The target is a YceI family protein from an Omnitrophica bacterium.

Target sequence: MNQTFSRCLGAMAALTVLTAGPAWCDEAVYHIDPAQSRIEFSFRSTLHKVEGEVHRFAGTFAGRSGLMNHIREGEVIVDTESLDTFHPKRNQNMLAMFDSTEYPRIRYRITEVIGVPAVDGPEGRITLKGVLTIRDREQPIEIPADITETEEGLRLNGSVDLSLKDFDLKPPSVAMVIRVFDAVHIDFTALLKEQQT

Starting minibinder sequence: MSKSPKKIFVAFLREMRDAFRSGGNFEELEKIFEKYIEKSKDSPKVQRIFRRLRKKLRKYADNDGSIDDFMDDLIYEMFDVFEELDE

This is the structural model for those sequences.
């Protein structure tokens, strides 16, 4: 009695000689390398543009092995308390608005990726389709991104605009003289490293 | 006779905003404080609030602080001021 187990079968099978899920062996899992990735945000007030950075985040993505721009799904988690506008009182107000003690994480769950793997090159254009969760509110958010194969992995570059009102977030306003505007712009660069099986 | 304290602070905040957006420095902001401290001399509560805010401006100026950071702090200070005036 000989059994050949693929690494994909060992956790769930009692004892089988199945077609060792070739699709499972073709799956590639990628992780964000936070040291080579950045998530930045900006918004405006009556006074000026405010820029900020996300210091702690993690992400896992799944795609096809050997096909550089075939990311199919994924999840990014942001530690809400790591949002930083480089101004202590503004940070405190922002974290209170997010209710960061009750809701310590912002989550973007990717459910579909639309776009073209590059036919003749290492670079592609994709659109991430997913659900962004801030506090107890969810919004469908599409994020256009460029995906590039590099020696260290897949590089995603993109940006997206968000509305605080869509998440029932109220930016501060002082007597209608000085206010923080509703639109938030997010820029990111993410290096996705393939996890080896 | 007495003006609404909120209207005085709204006018002050508007002048501070306009001076800042025009590239004003700490000295120009200080002059606005001096103006409103004089305008509020008949209201000790209001004048005390302006002196408190000016002290914060001077702390930023003396410590080579950012005028942008002061103006951002002023936003959050003004929320407290308006609550204080409502009581």
């Amino acid at each position: 009695m000989n059994q050949t187990f693929s690494r994909c079968l060992g956790a769930m099978a009692a004892l089988t000689v199945l077609t060792a899920g070739p699709a499972w062996c073709d799956e590639a899992v990628y992780h964000i390398d936070p040291a080579q990735s950045r998530i930045e945000f900006s918004f405006r007030s009556t006074l000026h543009k405010v820029e900020g950075e996300v210091h702690r985040f993690a992400g896992t993505f799944a795609g096809r092995s050997g096909l550089m721009n075939h990311i199919r799904e994924g999840e990014v988690i942001v530690d809400t308390e790591s949002l930083d506008t480089f101004h202590p009182k503004r940070n405190q107000n922002m974290l209170a608005m997010f209710d960061s003690t009750e809701y310590p994480r912002i989550r973007y769950r990717i459910t579909e990726v639309i776009g073209v793997p590059a036919v003749d090159g290492p670079e592609g254009r994709i659109t991430l389709k997913g659900v962004l969760t801030i506090r107890d509110r969810e919004q469908p958010i599409e994020i256009p991104a460029d995906i590039t194969e590099t020696e260290e992995g897949l590089r995603l570059n993109g940006s997206v605009d968000l509305s605080l009102k869509d998440f029932d977030l109220k930016p501060p306003s002082v007597a209608m003289v000085i206010r923080v505007f509703d639109a938030v712009h997010i820029d990111f660069t993410a290096l996705l490293k393939e996890q080896q099986t | 006779m007495s003006k609404s304290p909120k209207k005085i602070f709204v006018a002050f905040l508007r002048e501070m905003r306009d001076a800042f957006r025009s590239g004003g420095n700490f000295e120009e902001l200080e002059k606005i404080f001096e103006k409103y401290i004089e305008k509020s001399k008949d209201s000790p509560k209001v004048q005390r609030i302006f002196r408190r805010l000016r002290k914060k401006l001077r702390k930023y100026a003396d410590n080579d602080g950012s005028i942008d950071d002061f103006m951002d702090d002023l936003i959050y200070e003004m929320f407290d001021v308006f609550e204080e005036l409502d009581e």

All structures and binding changes are computed rather than measured, reflecting how a structure prediction model judges each variant's interface.

The first trial changes binder Phe20 to Tyr, in helix 1, and the variant is expected to bind about as well as the start. Phenylalanine rests against target Leu47. Tyrosine keeps that contact and, with its added hydroxyl, offers a hydrogen bond to target His48. The bond brings no clear benefit, perhaps because both partners give up bonds to water to form it. The starting design remains the running best.

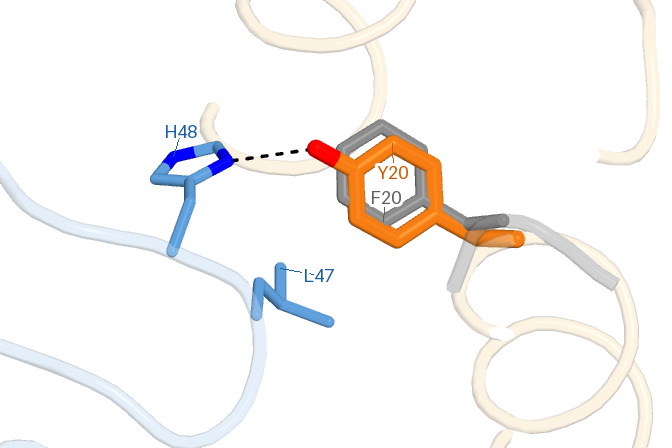
Phe20 to Tyr, with the old side chain in gray, the new one in orange, and target Leu47 and His48 in blue. Each close-up shows one of several predicted models, with close polar atoms joined by dashes; a bond that most other predictions lack is treated as absent in the text.

Arg17 to Pro in helix 1, together with Ile75 to Val in helix 4, is expected to make a weaker binder. Arg17 lies against target Thr46, Val177 and Ile178 and hydrogen bonds to the Val177 backbone, whereas proline touches only target Leu47 and Ile178. The shorter Val75 keeps Leu47 and Ile178 but loses target Val174. Binder Asp69 also lets go of target His87, although binder Tyr76 picks it up. Either edit could be responsible, and proline may additionally strain its helix.

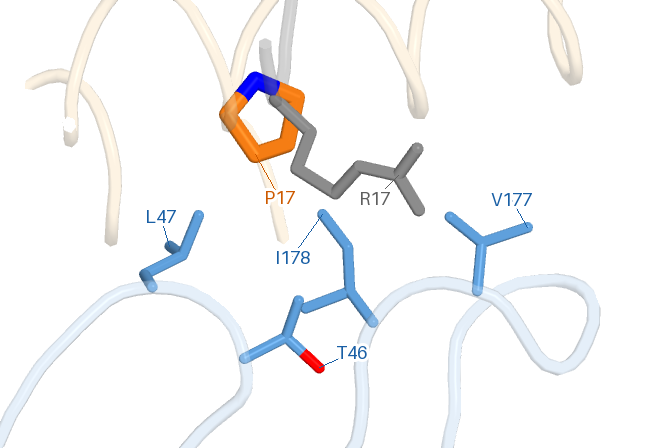
Arg17 to Pro, beside target Thr46, Leu47, Val177 and Ile178.

Pairing Lys59 to Ala with Asp68 to Leu leaves predicted binding essentially unchanged. Position 59, in helix 3, has no lasting contact with the target in either form. In helix 4, leucine leans on target His48 as aspartate does. Binder Asp69 loses target His87 and binder Phe82 loses target Ala175, with no evident net cost. Neither edit is kept.

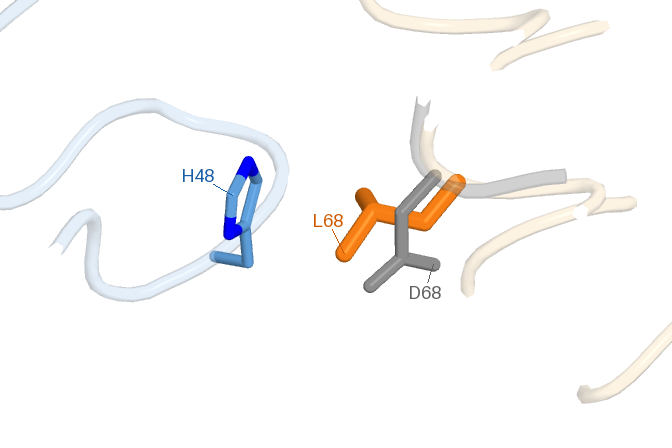
Asp68 to Leu, next to target His48.

With Asp68 to Met alone, the design is expected to be neither a stronger nor a weaker binder. Methionine still touches target His48, and binder Asp72 now nestles against that histidine too. Since both methionine and leucine can stand in for aspartate, the negative charge at position 68 appears dispensable. The running best stays as it is.

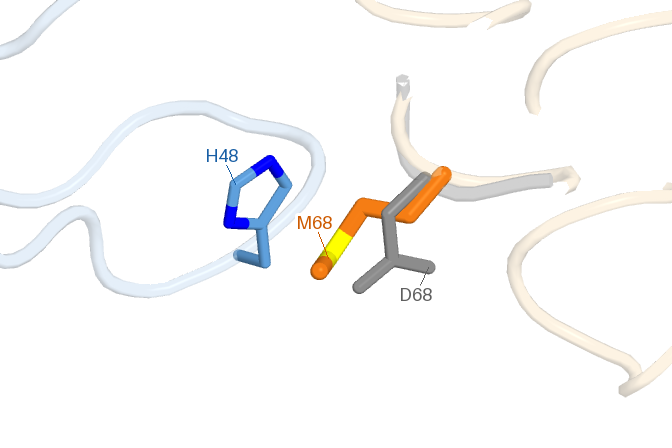
Asp68 to Met, shown with target His48.

Val10 to Thr, in helix 1, is expected to bind much like the running best and is not adopted. Threonine has nearly the shape of valine, with a hydroxyl replacing a methyl group. Both only graze target Ala175 and Val177, so there is probably little buried surface for the added polarity to disturb.

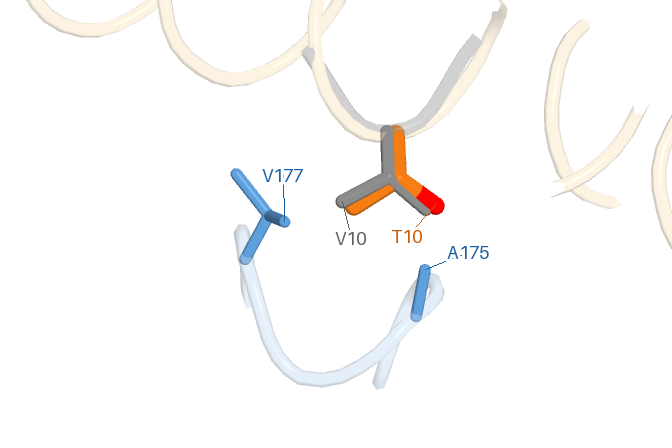
Val10 to Thr, near target Ala175 and Val177.

The next trial combines Asp68 to Asn with Asp72 to Phe, and the result is expected to be a much weaker binder. In the running best, Asp72 on helix 4 hydrogen bonds to target His48, touches His87 and forms a salt bridge with Arg90. The variant cannot be placed reliably on the target, so its contacts are unknown. Phenylalanine can supply neither polar interaction, and position 68 has tolerated other residues, which points toward position 72 without isolating it.

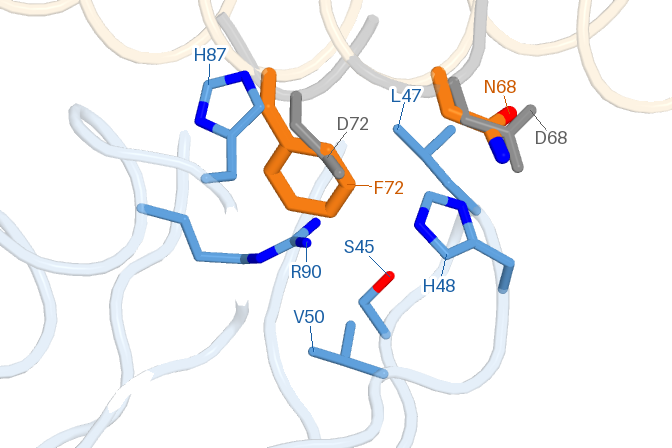
Asp72 to Phe and Asp68 to Asn, among target Leu47, His48, His87 and Arg90.

Changing Arg17 to Ile and Asp72 to Gln is also expected to give a far weaker binder, and no dependable bound arrangement emerges. An isoleucine side chain cannot reproduce arginine's hydrogen bond to the target Val177 backbone, and glutamine lacks the charge for a salt bridge with target Arg90. Either loss, or both, could account for the drop.

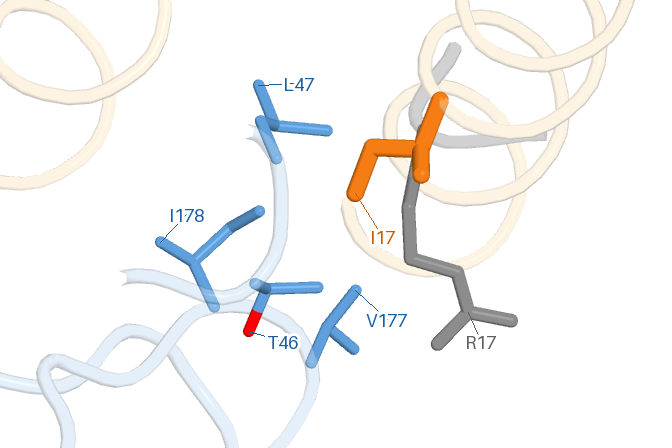
Arg17 to Ile, with target Thr46, Leu47, Val177 and Ile178.

Arg21 to Asn, in helix 1, makes no appreciable difference to predicted binding. Arginine only brushes target Thr46, while asparagine hydrogen bonds to that residue's backbone. As with tyrosine at binder position 20, a new hydrogen bond is not enough to improve the design, and the edit is left behind.

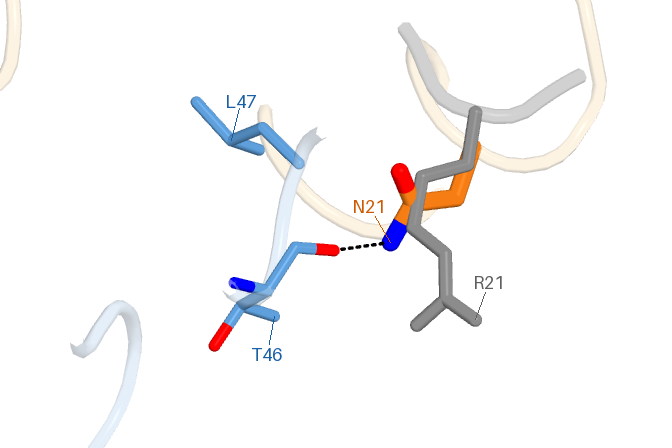
Arg21 to Asn, alongside target Thr46 and Leu47.

A variant carrying Arg17 to Gln and Phe20 to Gln is expected to be a much weaker binder. Its placement is too uncertain to read contacts from. The original residues let helix 1 touch both the target loop bearing Thr46 and Leu47 and the one bearing Val177 and Ile178. Glutamine is shorter than arginine and more polar than phenylalanine, so the pair plausibly loosens that grip.

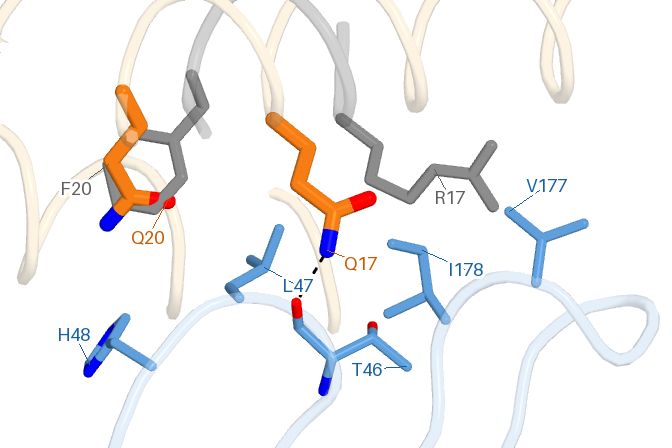
Arg17 to Gln and Phe20 to Gln, with target Thr46, Leu47, His48, Val177 and Ile178.

Arg54 to Gln, together with Phe79 to Leu, is expected to make a stronger binder. Position 54, in helix 3, has no steady hold on the target before or after. In helix 4, Phe79 spreads over target Pro172, Ser173 and Val174, while leucine touches just Val174. A smaller aliphatic side chain may fit this loop more comfortably, but the contacts do not explain the gain, and neither edit is tested alone. Both are carried forward in the new running best.

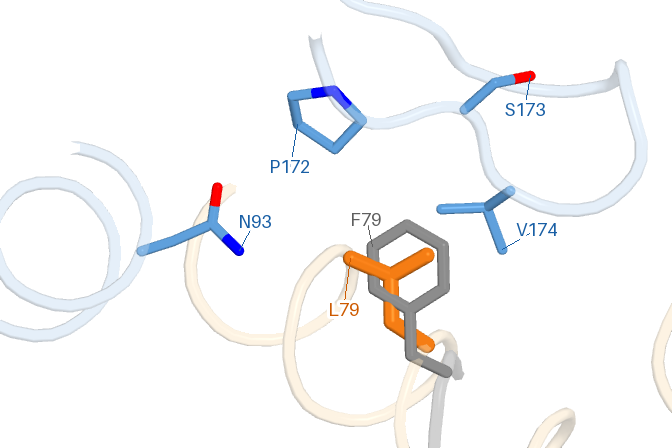
Phe79 to Leu, near target Asn93, Pro172, Ser173 and Val174.

On this background, Phe20 to Asn is expected to yield a weaker binder. The small polar amide hardly reaches target Leu47, against which the phenyl ring sits, and binder Asp69 stops resting on target His87. Because this edit stands alone, it suggests that nonpolar cover for Leu47 is worth preserving. Phe20 stays.

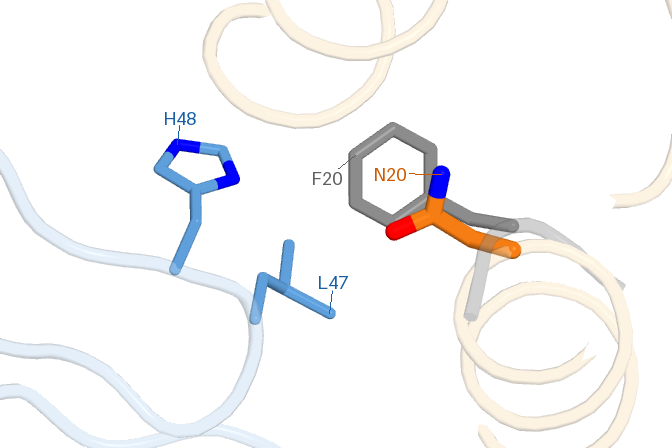
Phe20 to Asn, beside target Leu47 and His48.

Val10 to Thr is tried again, now on the updated running best, and predicted binding holds level. Either side chain still just skims target Ala175 and Val177. The same result in both backgrounds supports reading position 10 as peripheral, and valine is retained.

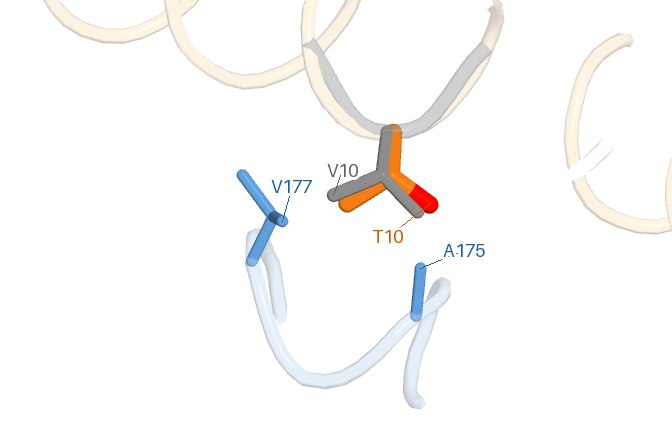
Val10 to Thr, shown with target Ala175 and Val177.

With Phe20 to Trp, the design is expected to be a far weaker binder. The larger ring keeps target Leu47 and reaches His48, and binder Tyr76 gains target Pro172, but binder Arg17 loses target Thr46. The indole may crowd the site and shift its neighbors, though these contacts hardly explain so large a drop. Touching more of the target does not guarantee a better fit.

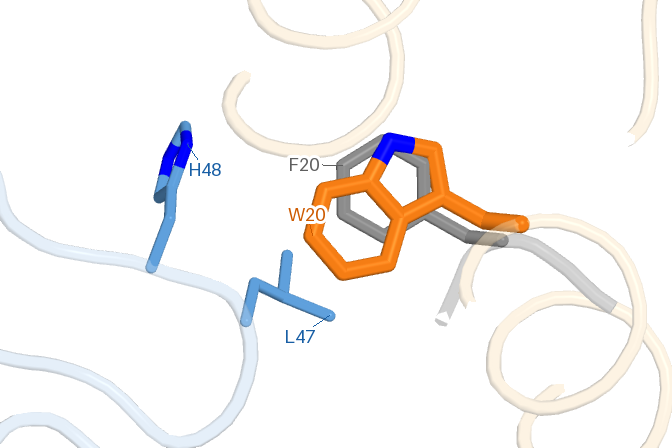
Phe20 to Trp, next to target Leu47 and His48.

Combining Arg21 to Ala with Asp72 to Glu is expected to produce a weaker binder. Alanine gives up a faint contact with target Thr46. Glutamate preserves the interactions with target His48, His87 and Arg90, salt bridge included, and also presses against Arg90. Its extra methylene may make that network less comfortable, but the contacts show no clear cause and the alanine could contribute. Both edits are dropped.

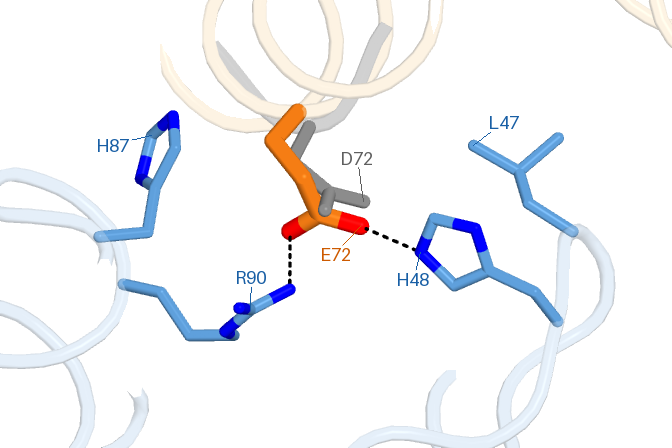
Asp72 to Glu, among target Leu47, His48, His87 and Arg90.

Ala61 to Ser with Glu77 to Asp is expected to bind on a par with the running best, which is unchanged. Position 61, in helix 3, makes no persistent target contact either way. In helix 4, aspartate keeps glutamate's salt bridge with target Lys89, perhaps because the flexible lysine can follow an acid of either length.

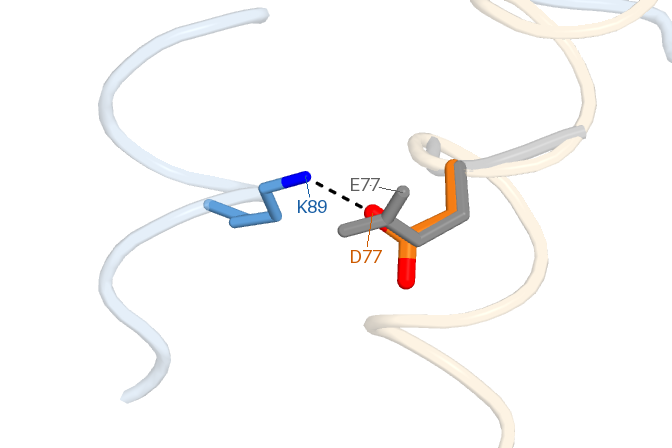
Glu77 to Asp, with target Lys89.

When Arg17 to Gln is paired with Asp73 to Asn, a much weaker binder is expected. Gln17 still bonds to the target Val177 backbone, and it hydrogen bonds to Thr46 and touches Leu47, but it no longer lies along Val177 and Ile178. Binder Leu13 loses Ile178 as well. In helix 4, Asn73 gives up aspartate's hydrogen bonds to target His87 and touches target Lys89 instead. The cost may come from either site, and keeping the Val177 bond is evidently not enough.

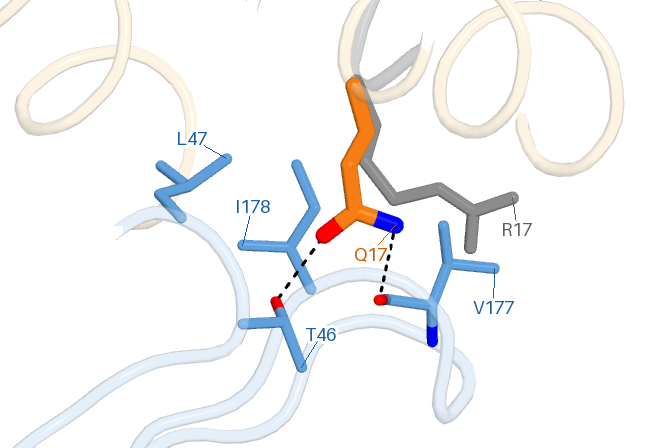
Arg17 to Gln, near target Thr46, Leu47, Val177 and Ile178.

Ile75 to Met, on its own, is expected to give a stronger binder. The branched isoleucine contacts target Leu47, Val174 and Ile178. Methionine keeps Ile178 and exchanges the others for target Pro172 and Arg179. Its longer, flexible, nonpolar chain probably settles better into this largely hydrophobic loop. The edit joins Gln54 and Leu79 in the running best.

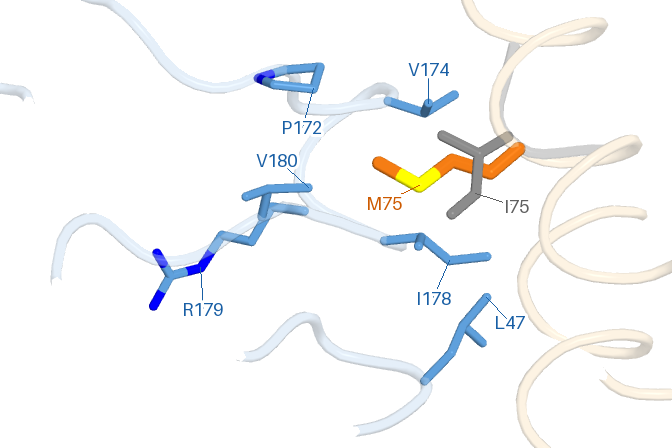
Ile75 to Met, amid target Leu47, Pro172, Val174, Ile178, Arg179 and Val180.

Phe20 to Met together with Tyr76 to His is expected to make a far weaker binder. In helix 4, His76 keeps tyrosine's contacts with target Lys89, Arg90 and Asn93 and adds a hydrogen bond to Asn93. Met20, however, loses target Leu47, binder Leu13 and Arg17 both lose target Ile178, and Arg17 no longer bonds to the target Val177 backbone. This suggests a loosening of helix 1, though the effects of the edits cannot be separated. Neither is kept.

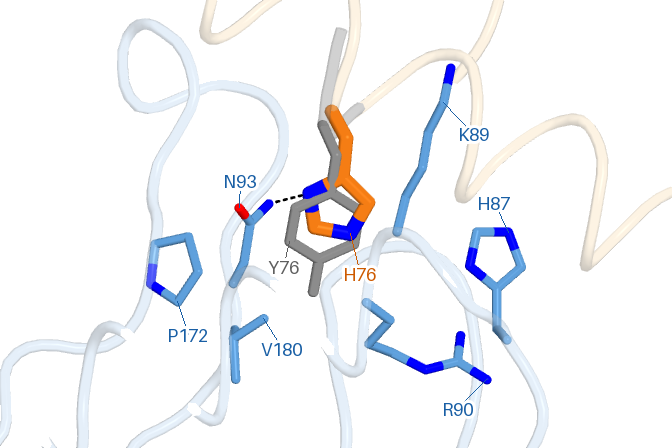
Tyr76 to His, with target residues including His87, Lys89, Arg90 and Asn93.

The best design overall carries Arg54 to Gln, Ile75 to Met and Phe79 to Leu, and it is expected to be a much stronger binder than the start.

Final sequence: MSKSPKKIFVAFLREMRDAFRSGGNFEELEKIFEKYIEKSKDSPKVQRIFRRLQKKLRKYADNDGSIDDFMDDLMYEMLDVFEELDE

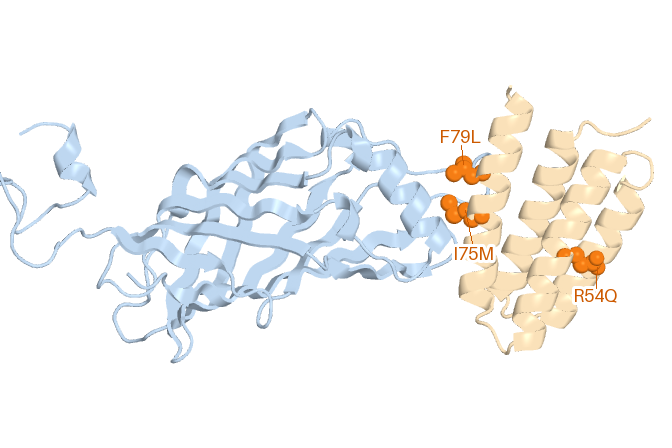
The whole final complex, with the target in pale blue, the binder in pale orange and the side chains that differ from the start as orange spheres.

The predictions favor a binder that meets the target loop from Pro172 to Arg179 with nonpolar side chains from helices 1 and 4: Leu13, Met75, Leu79 and Phe82. Flexible methionine at position 75 is the only gain traced to a single edit, while leucine at 79 is favored in company with Gln54. On helix 1, the predictions favor the long Arg17, which lies along target Val177 and Ile178 while bonding to the backbone, and a phenylalanine or tyrosine at position 20 to cover target Leu47.

Toward the target's His48, His87, Lys89 and Arg90, the favored binder surface is acidic, with Asp72, Asp73 and either acid at position 77, and with Tyr76 resting alongside. Binder positions 10, 21 and 68 accept some substitutions without predicted gain. The changes to avoid are a small polar or oversized residue at position 20 and, on the evidence of paired edits only, replacing Arg17, Asp72, Asp73 or Tyr76. An extra hydrogen bond alone brings no predicted improvement here, so the predictions favor refining the nonpolar fit while leaving the charged network intact.